The binder covered a patch of Caenorhabditis glutathione S-transferase P 10 where aromatic side chains from a strand, several helices and a loop lay alongside polar and charged groups.

Target sequence: MAVPQLYYFTIRGFGEYIRLLFLDNGIKFEDIRFDYEGNEWQEFKKGMLLGQLPCLKVDGQEIVQTGAIMRHLGRVHGLNGSNEQEATFLDMFFEGVRDVRMKYVRYIYYDEGTREDCVNKTIPEALVKLEELFKAHSGDFIIGNKISYADYILFEELDVYHVLDANILDKFPTLKSFWERMWKRPNLNAYLEKRKADKVWINAIEKGMN

Starting minibinder, 77 residues: MSRALRRAIEAVRERYELVMDVAGMSEEQLSFEDFLDEVLGKSPANARRFLEYEGFSESEARRVIREYARERRRSGR

Co-folded model of the target and the binder:
Amino acid sequence: MAVPQLYYFTIRGFGEYIRLLFLDNGIKFEDIRFDYEGNEWQEFKKGMLLGQLPCLKVDGQEIVQTGAIMRHLGRVHGLNGSNEQEATFLDMFFEGVRDVRMKYVRYIYYDEGTREDCVNKTIPEALVKLEELFKAHSGDFIIGNKISYADYILFEELDVYHVLDANILDKFPTLKSFWERMWKRPNLNAYLEKRKADKVWINAIEKGMN
Amino acid sequence: MSRALRRAIEAVRERYELVMDVAGMSEEQLSFEDFLDEVLGKSPANARRFLEYEGFSESEARRVIREYARERRRSGR
Repeated sequence: MAVPQLYYFTIRGFGEYIRLLFLDNGIKFEDIRFDYEGNEWQEFKKGMLLGQLPCLKVDGQEIVQTGAIMRHLGRVHGLNGSNEQEATFLDMFFEGVRDVRMKYVRYIYYDEGTREDCVNKTIPEALVKLEELFKAHSGDFIIGNKISYADYILFEELDVYHVLDANILDKFPTLKSFWERMWKRPNLNAYLEKRKADKVWINAIEKGMN
Repeated sequence: MSRALRRAIEAVRERYELVMDVAGMSEEQLSFEDFLDEVLGKSPANARRFLEYEGFSESEARRVIREYARERRRSGR
């Protein structure tokens, strides 16, 4: 069987969640990254079902939309909780994380607000609610002691905000401890250290790289 | 419209295309016209930050913001 092919840009963006899920679970995949320069993306786009990235090609399917991809991988790899109630909680948690990411996107791409507004008010106010939701289950992860697709999304977002301000998690001891645990995972640590050392961009513009 | 405003709109279009590609969005989810309004039309402070990031001088940015506001009012937005 051919391995999954992930198509995205060279940045972390909305493709990094998928990379982290694959890496942490030892799932081999092709990590195909387009530059914005040249015409490779525009040529690839012409052949796509919806013309959108990230795109996962797996088992004869073309799956687009980050949430659809992550939920699919959660189902097929046992990363979607153990029952309907847990799956629903993960869906709700993910939507909460996407809401915070959209505020970050507005800061980055719309130039909405100052950096100070973003790191002192906008992001921290949203993290209060995520800290509460995380505490709904005892354990190391969103739904207790079993990792889920949503944990990779949460981790990447916390790391994105930590790049913006190294102190941003200090007021959120549960989320900070989670972020530290994820950094130390044996299948992720070397990758995370390398992407940090290489200063891999988060966004399509340098803003947010602190 | 002035050269400065045309240059500003083109800079917004370039940013719009990046956002659409990076976030995997369709024009039905976010139109260029709505994005342009968000960047240049809703907050003079936000518009100044965008224009400064794109290399506009302070005087050019003020002219662009005022001119865009006038164009927005004429269009009924």

Nothing here was measured; every structure and every effect on binding was a computed prediction.

At the start, the binder's first helix lay against target Phe9, Phe14, Tyr36, Trp41 and Tyr109. Its second helix met target Arg106 and Tyr110, and its third met the target loop from Asp111 to Gly113. Each round altered the working design, meaning the best design so far, and was judged against it.

## Round 1: position 49

What Arg49→Phe did to predicted binding was weaken it greatly. The arginine had hydrogen-bonded to the backbone of target Asp111 and Gly113. Phenylalanine, whose side chain cannot donate such bonds, found no steady contact, and binder Arg15 also lost its salt bridge to Asp111. New contacts elsewhere apparently could not compensate.

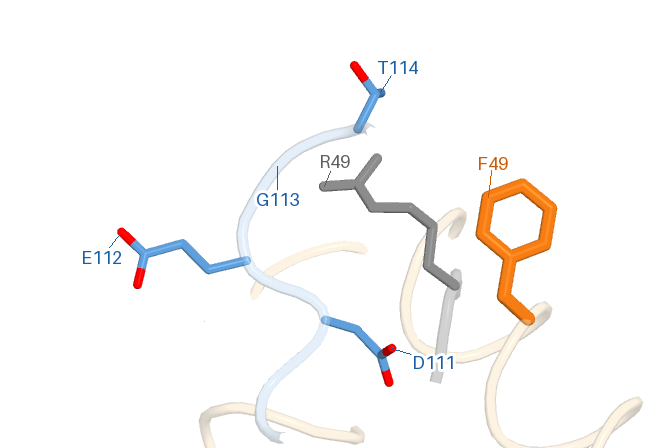
Arg49→Phe beside target Asp111 to Thr114, with the old side chain gray, the new one orange and target residues blue. Throughout, dashed lines are the polar contacts of just the one model drawn; only those that persist from model to model count as bonds in the text.

## Round 2: positions 21, 38 and 50

Predicted binding strength with Asp21→Val, Glu38→Phe and Phe50→Asp was far lower than for the working design. The substitutions removed groups that had hydrogen-bonded to target Trp41, paired with target Arg106 and rested against target Asp111, respectively. The variant could not be placed reliably, so its contacts remained unknown.

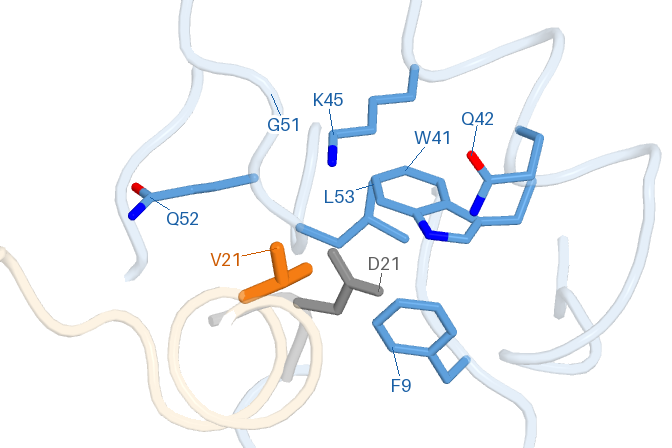
Asp21→Val near target Phe9, Trp41 and Lys45.

## Round 3: positions 49 and 50

With Arg49→Lys and Phe50→Tyr, computed affinity was severely compromised. Both original residues had touched target Asp111, and no trustworthy arrangement emerged for their replacements. Lysine keeps arginine's charge but offers fewer hydrogen-bond donors, which may have mattered, although the tyrosine could also have been responsible.

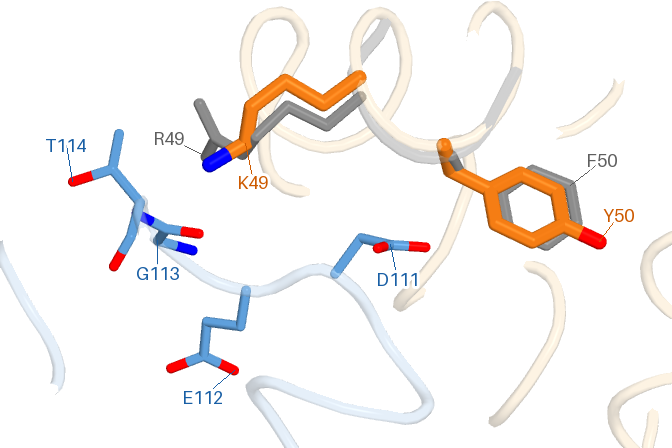
Arg49→Lys and Phe50→Tyr laid onto the earlier pose, beside target Asp111 to Thr114.

## Round 4: positions 25 and 50

Swapped into the working design, Met25→Leu and Phe50→Arg sharply impaired modelled binding. Leu25 made a backbone hydrogen bond to target Gln52, which methionine had only grazed, and Arg50 added a salt bridge to target Asp111. Binder Tyr53 lost its contact with target Ile205, but the contacts hardly explained so large a decline.

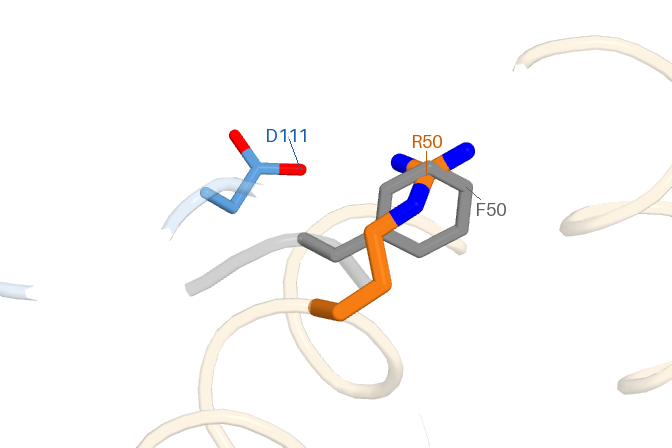
Phe50→Arg beside target Asp111.

## Round 5: positions 21, 38 and 46

The predicted effect of Asp21→Tyr, Glu38→Gln and Asn46→His was much weaker binding. Asp21 had hydrogen-bonded to target Trp41, Glu38 had paired with target Arg106, and Asn46 had bonded to the backbone of target Gly113. As in round 2, both acids were gone and the complex was uncertain, suggesting that at least one helped seat the binder.

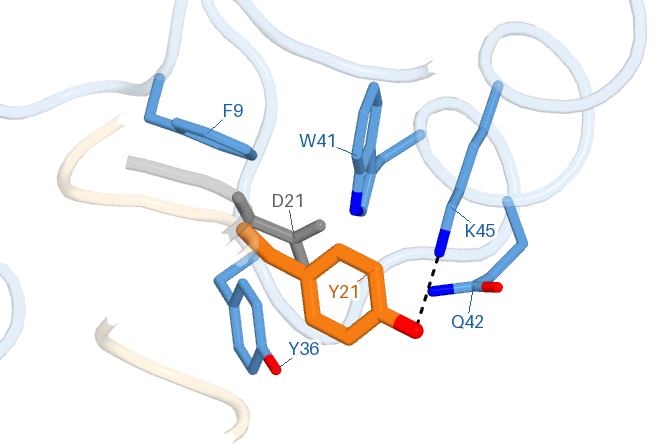
Asp21→Tyr near target Phe9, Tyr36, Trp41 and Lys45.

## Round 6: positions 18 and 50

Computed binding for the Leu18→Ile and Phe50→Tyr variant fell far below that of the working design. Ile18 still touched target Tyr36 and Ala204, and Tyr50 still touched target Asp111, though binder Tyr53 again left target Ile205. These modest shifts left the size of the loss unexplained.

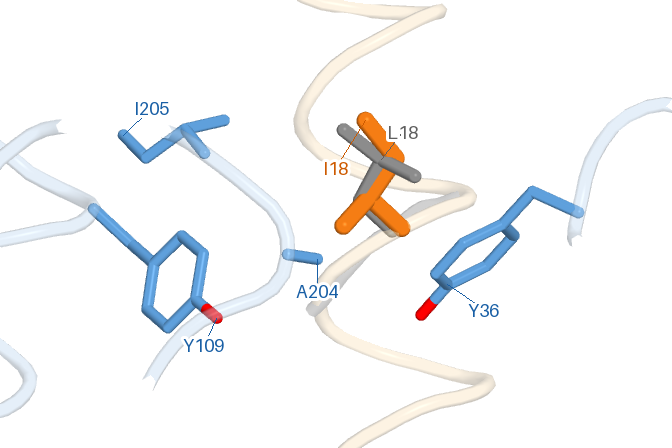
Leu18→Ile among target Tyr36, Tyr109, Ala204 and Ile205.

## Round 7: positions 16 and 18

With Tyr16→His and Leu18→Met, predicted affinity improved, and both were carried forward. Position 16 had no steady target contact before or after. Nearby on the first helix, Met18 kept leucine's contacts with target Tyr36 and Ala204 and added Tyr109 and Ile205. Its longer, flexible side chain plausibly fitted this hydrophobic patch better, though it was not tested alone.

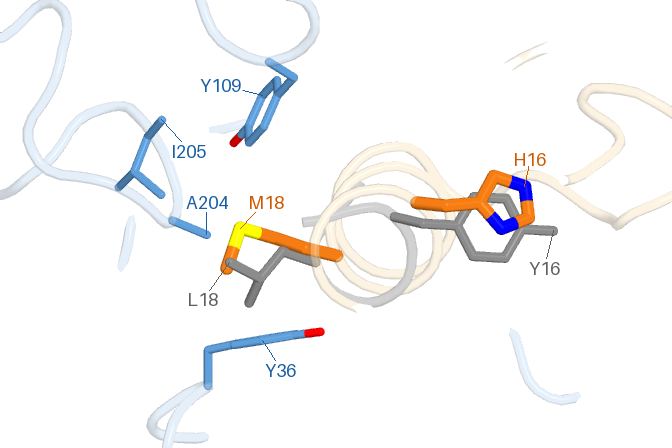
Leu18→Met and Tyr16→His, with target Tyr36, Tyr109, Ala204 and Ile205.

## Round 8: positions 16 and 18

Introduced together, His16→Tyr and Met18→Ile impaired modelled binding. The restored Tyr16 made no lasting contact, while Ile18 held target Tyr36 and Tyr109 but gave up Ala204 and Ile205. Isoleucine is shorter and branches near the backbone, so it probably could not span all four.

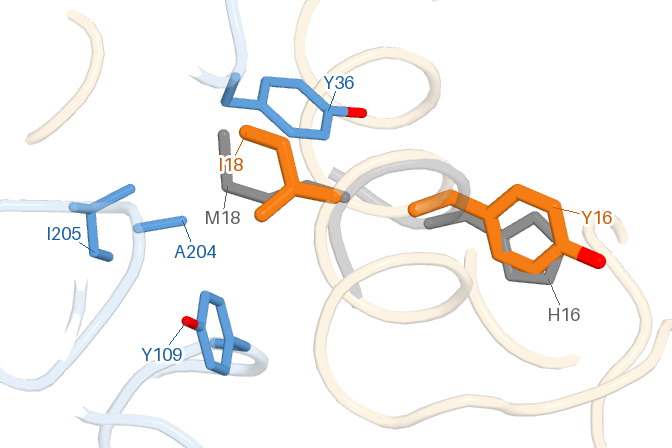
Met18→Ile and His16→Tyr, with target Tyr36, Tyr109, Ala204 and Ile205.

## Round 9: positions 15, 38 and 46

What Arg15→Trp, Glu38→Gly and Asn46→Gly did to expected binding was weaken it. Trp15 kept the hydrogen bond to the backbone of target Tyr109 but lost the salt bridge to Asp111. The glycines only brushed the target, forfeiting the salt bridge to Arg106 and the hydrogen bond to Gly113. Glycine also tends to destabilize helices, another possible cost.

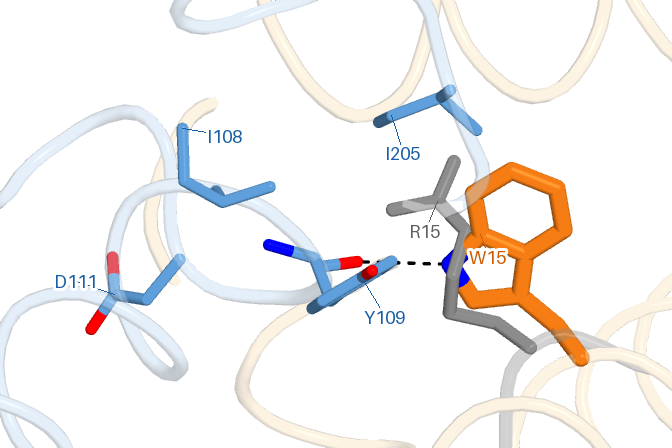
Arg15→Trp near target Tyr109, Asp111 and Ile205.

## Round 10: position 31

Predicted binding strength for Ser31→Thr was lower than for the working design. Neither residue at this loop position steadily touched the target. Contacts along the first helix shifted, with binder Val22 trading target Ile11 and Phe14 for Phe9, so the effect may have been indirect.

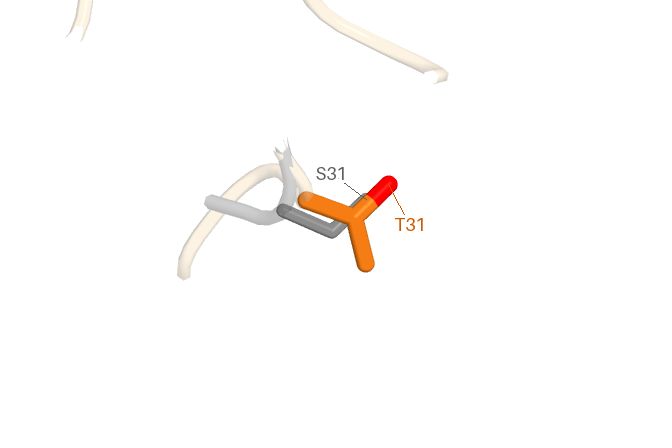
Ser31→Thr, with no target residue close enough to be drawn.

## Round 11: positions 20, 23 and 31

With Met20→Leu, Ala23→Leu and Ser31→Thr, computed affinity improved, and all three entered the working design. At the end of the first helix, Leu23 kept alanine's contact with target Phe14 and also reached Val105. Leu20 merely skimmed target Gln52, and Thr31 stayed off the interface. Elsewhere, binder Lys42 gained a salt bridge to target Glu112.

Since Thr31 alone had been unfavorable, the leucines were the likelier source of the gain, perhaps through the extra hydrophobic surface buried by Leu23.

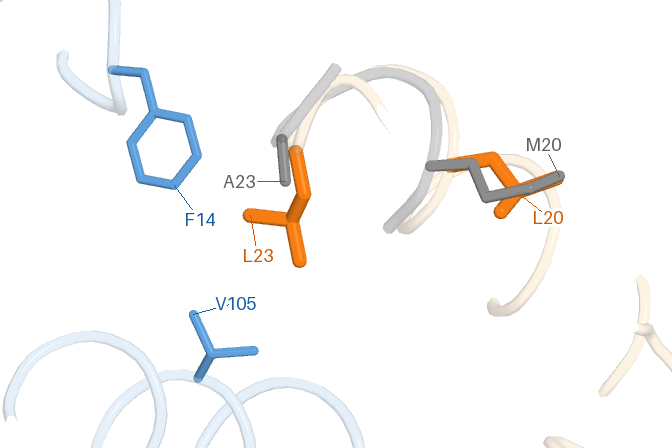
Ala23→Leu and Met20→Leu, with target Phe14 and Val105.

## Round 12: position 28

Swapped into the working design, Glu28→Ala left modelled binding about the same and was not kept. Neither side chain engaged the target steadily from this loop, consistent with a charge that contributed little.

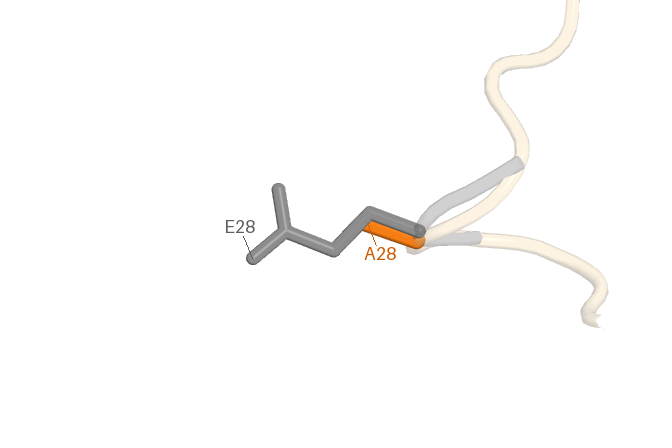
Glu28→Ala, with no target residue near enough to show.

## Round 13: positions 25 and 49

The effect of Met25→Asp and Arg49→His on predicted binding was to weaken it greatly. Position 25 exchanged a backbone hydrogen bond to target Gln52 for contacts with Gln65 and Thr66, while binder Val22 lost its bond to target Tyr8. His49 scarcely reached the target loop where arginine had bonded to Asp111 and Gly113. That echoed round 1, though Asp25 may have shared the blame.

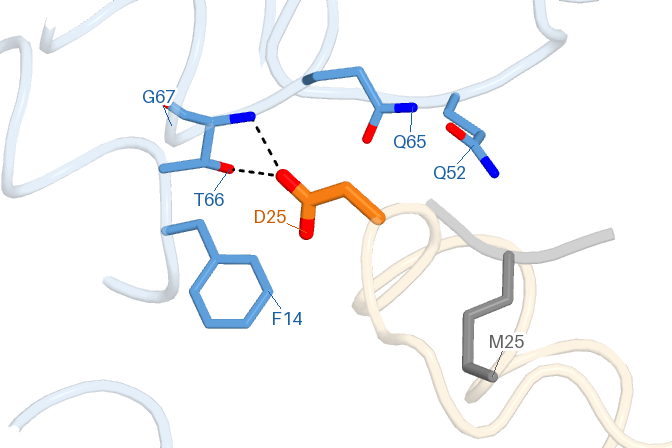
Met25→Asp near target Gln52, Gln65 and Thr66, with the old binder laid onto the new pose.

## Round 14: positions 18, 42 and 53

Expected binding strength with Met18→Ile, Lys42→Glu and Tyr53→Asp was lower than for the working design. Of methionine's four target partners, Ile18 retained only Tyr36. Glu42 lost the salt bridge to target Glu112, and Asp53 replaced packing against target Ile205 with a negative charge near Asp111. Any of these could have contributed.

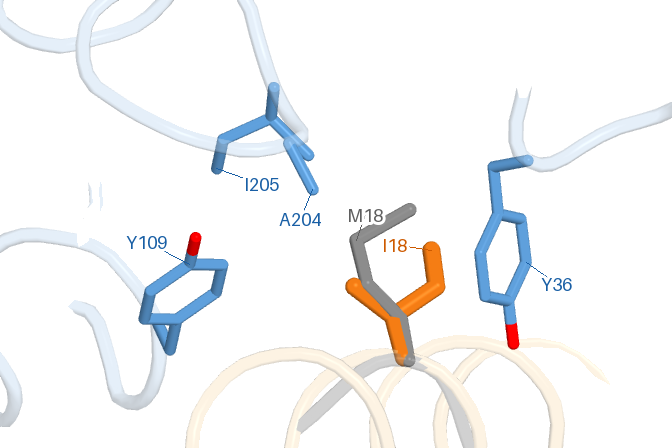
Met18→Ile among target Tyr36, Tyr109, Ala204 and Ile205.

## Round 15: position 61

With Ala61→Ile, predicted affinity improved, and the substitution was kept. Position 61, in the fourth helix, had no steady target contact in either form. The only addition was binder Lys42 packing against target Glu112. Isoleucine might have firmed up the binder's own fold, but the contacts did not establish a cause.

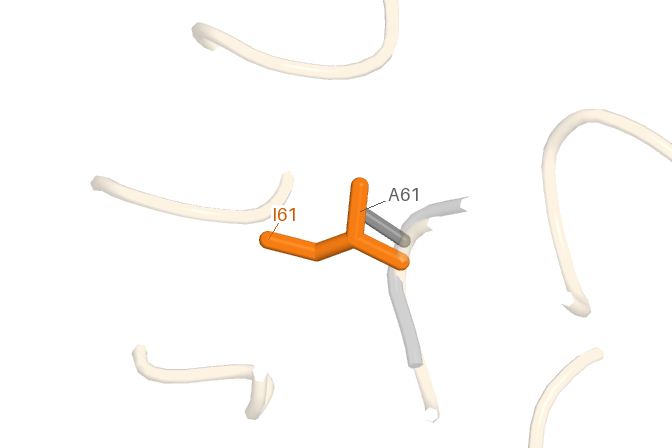
Ala61→Ile, with no target residue within drawing range.

## Round 16: position 15

Placed in the working design, Arg15→Leu severely impaired computed binding. Leucine touched target Tyr109 but could replace neither arginine's hydrogen bond to that residue's backbone nor its salt bridge to Asp111. Binder Met18 and Val22 also lost contact with Tyr109, suggesting that the arginine had helped hold the first helix in place.

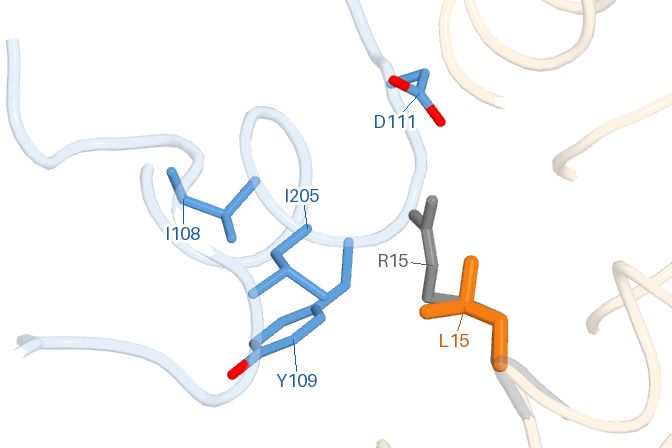
Arg15→Leu near target Ile108, Tyr109, Asp111 and Ile205.

## The resulting design

The best design came from round 15 and was predicted to bind far better than the start. It carried Tyr16→His, Leu18→Met, Met20→Leu, Ala23→Leu, Ser31→Thr and Ala61→Ile.

Final sequence: MSRALRRAIEAVRERHEMVLDVLGMSEEQLTFEDFLDEVLGKSPANARRFLEYEGFSESEIRRVIREYARERRRSGR

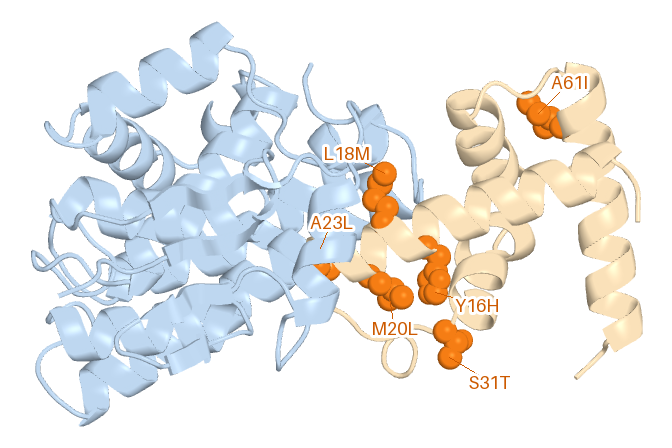
The final complex, with the target pale blue, the binder pale orange and side chains that differ from the start as orange spheres.

## What this target wanted

The predictions favored a first helix with hydrophobic side chains long enough to bridge several target residues: flexible Met18 across Tyr36, Tyr109, Ala204 and Ile205, and Leu23 across Phe14 and Val105, supported by binder Val19 and Val22. Among them sat a small acid, Asp21, which in the final model hydrogen-bonded to target Tyr36 and Trp41 and paired with Lys45.

The clearest preference, supported by single substitutions, was for arginine at binder positions 15 and 49, donating hydrogen bonds to the target backbone between Tyr109 and Gly113, with Arg15 also pairing with Asp111. Evidence from combined substitutions favored keeping binder Glu38 opposite target Arg106, Lys42 opposite Glu112, Phe50 against Asp111 and Tyr53 against Ile205.

The predictions disfavored hydrophobic replacements for either arginine, as well as every combination that replaced Phe50, removed the acid at 21 or 38, or put isoleucine at 18. Positions off the interface were not automatically neutral, since single substitutions at 31 and 61 moved predicted binding in opposite directions.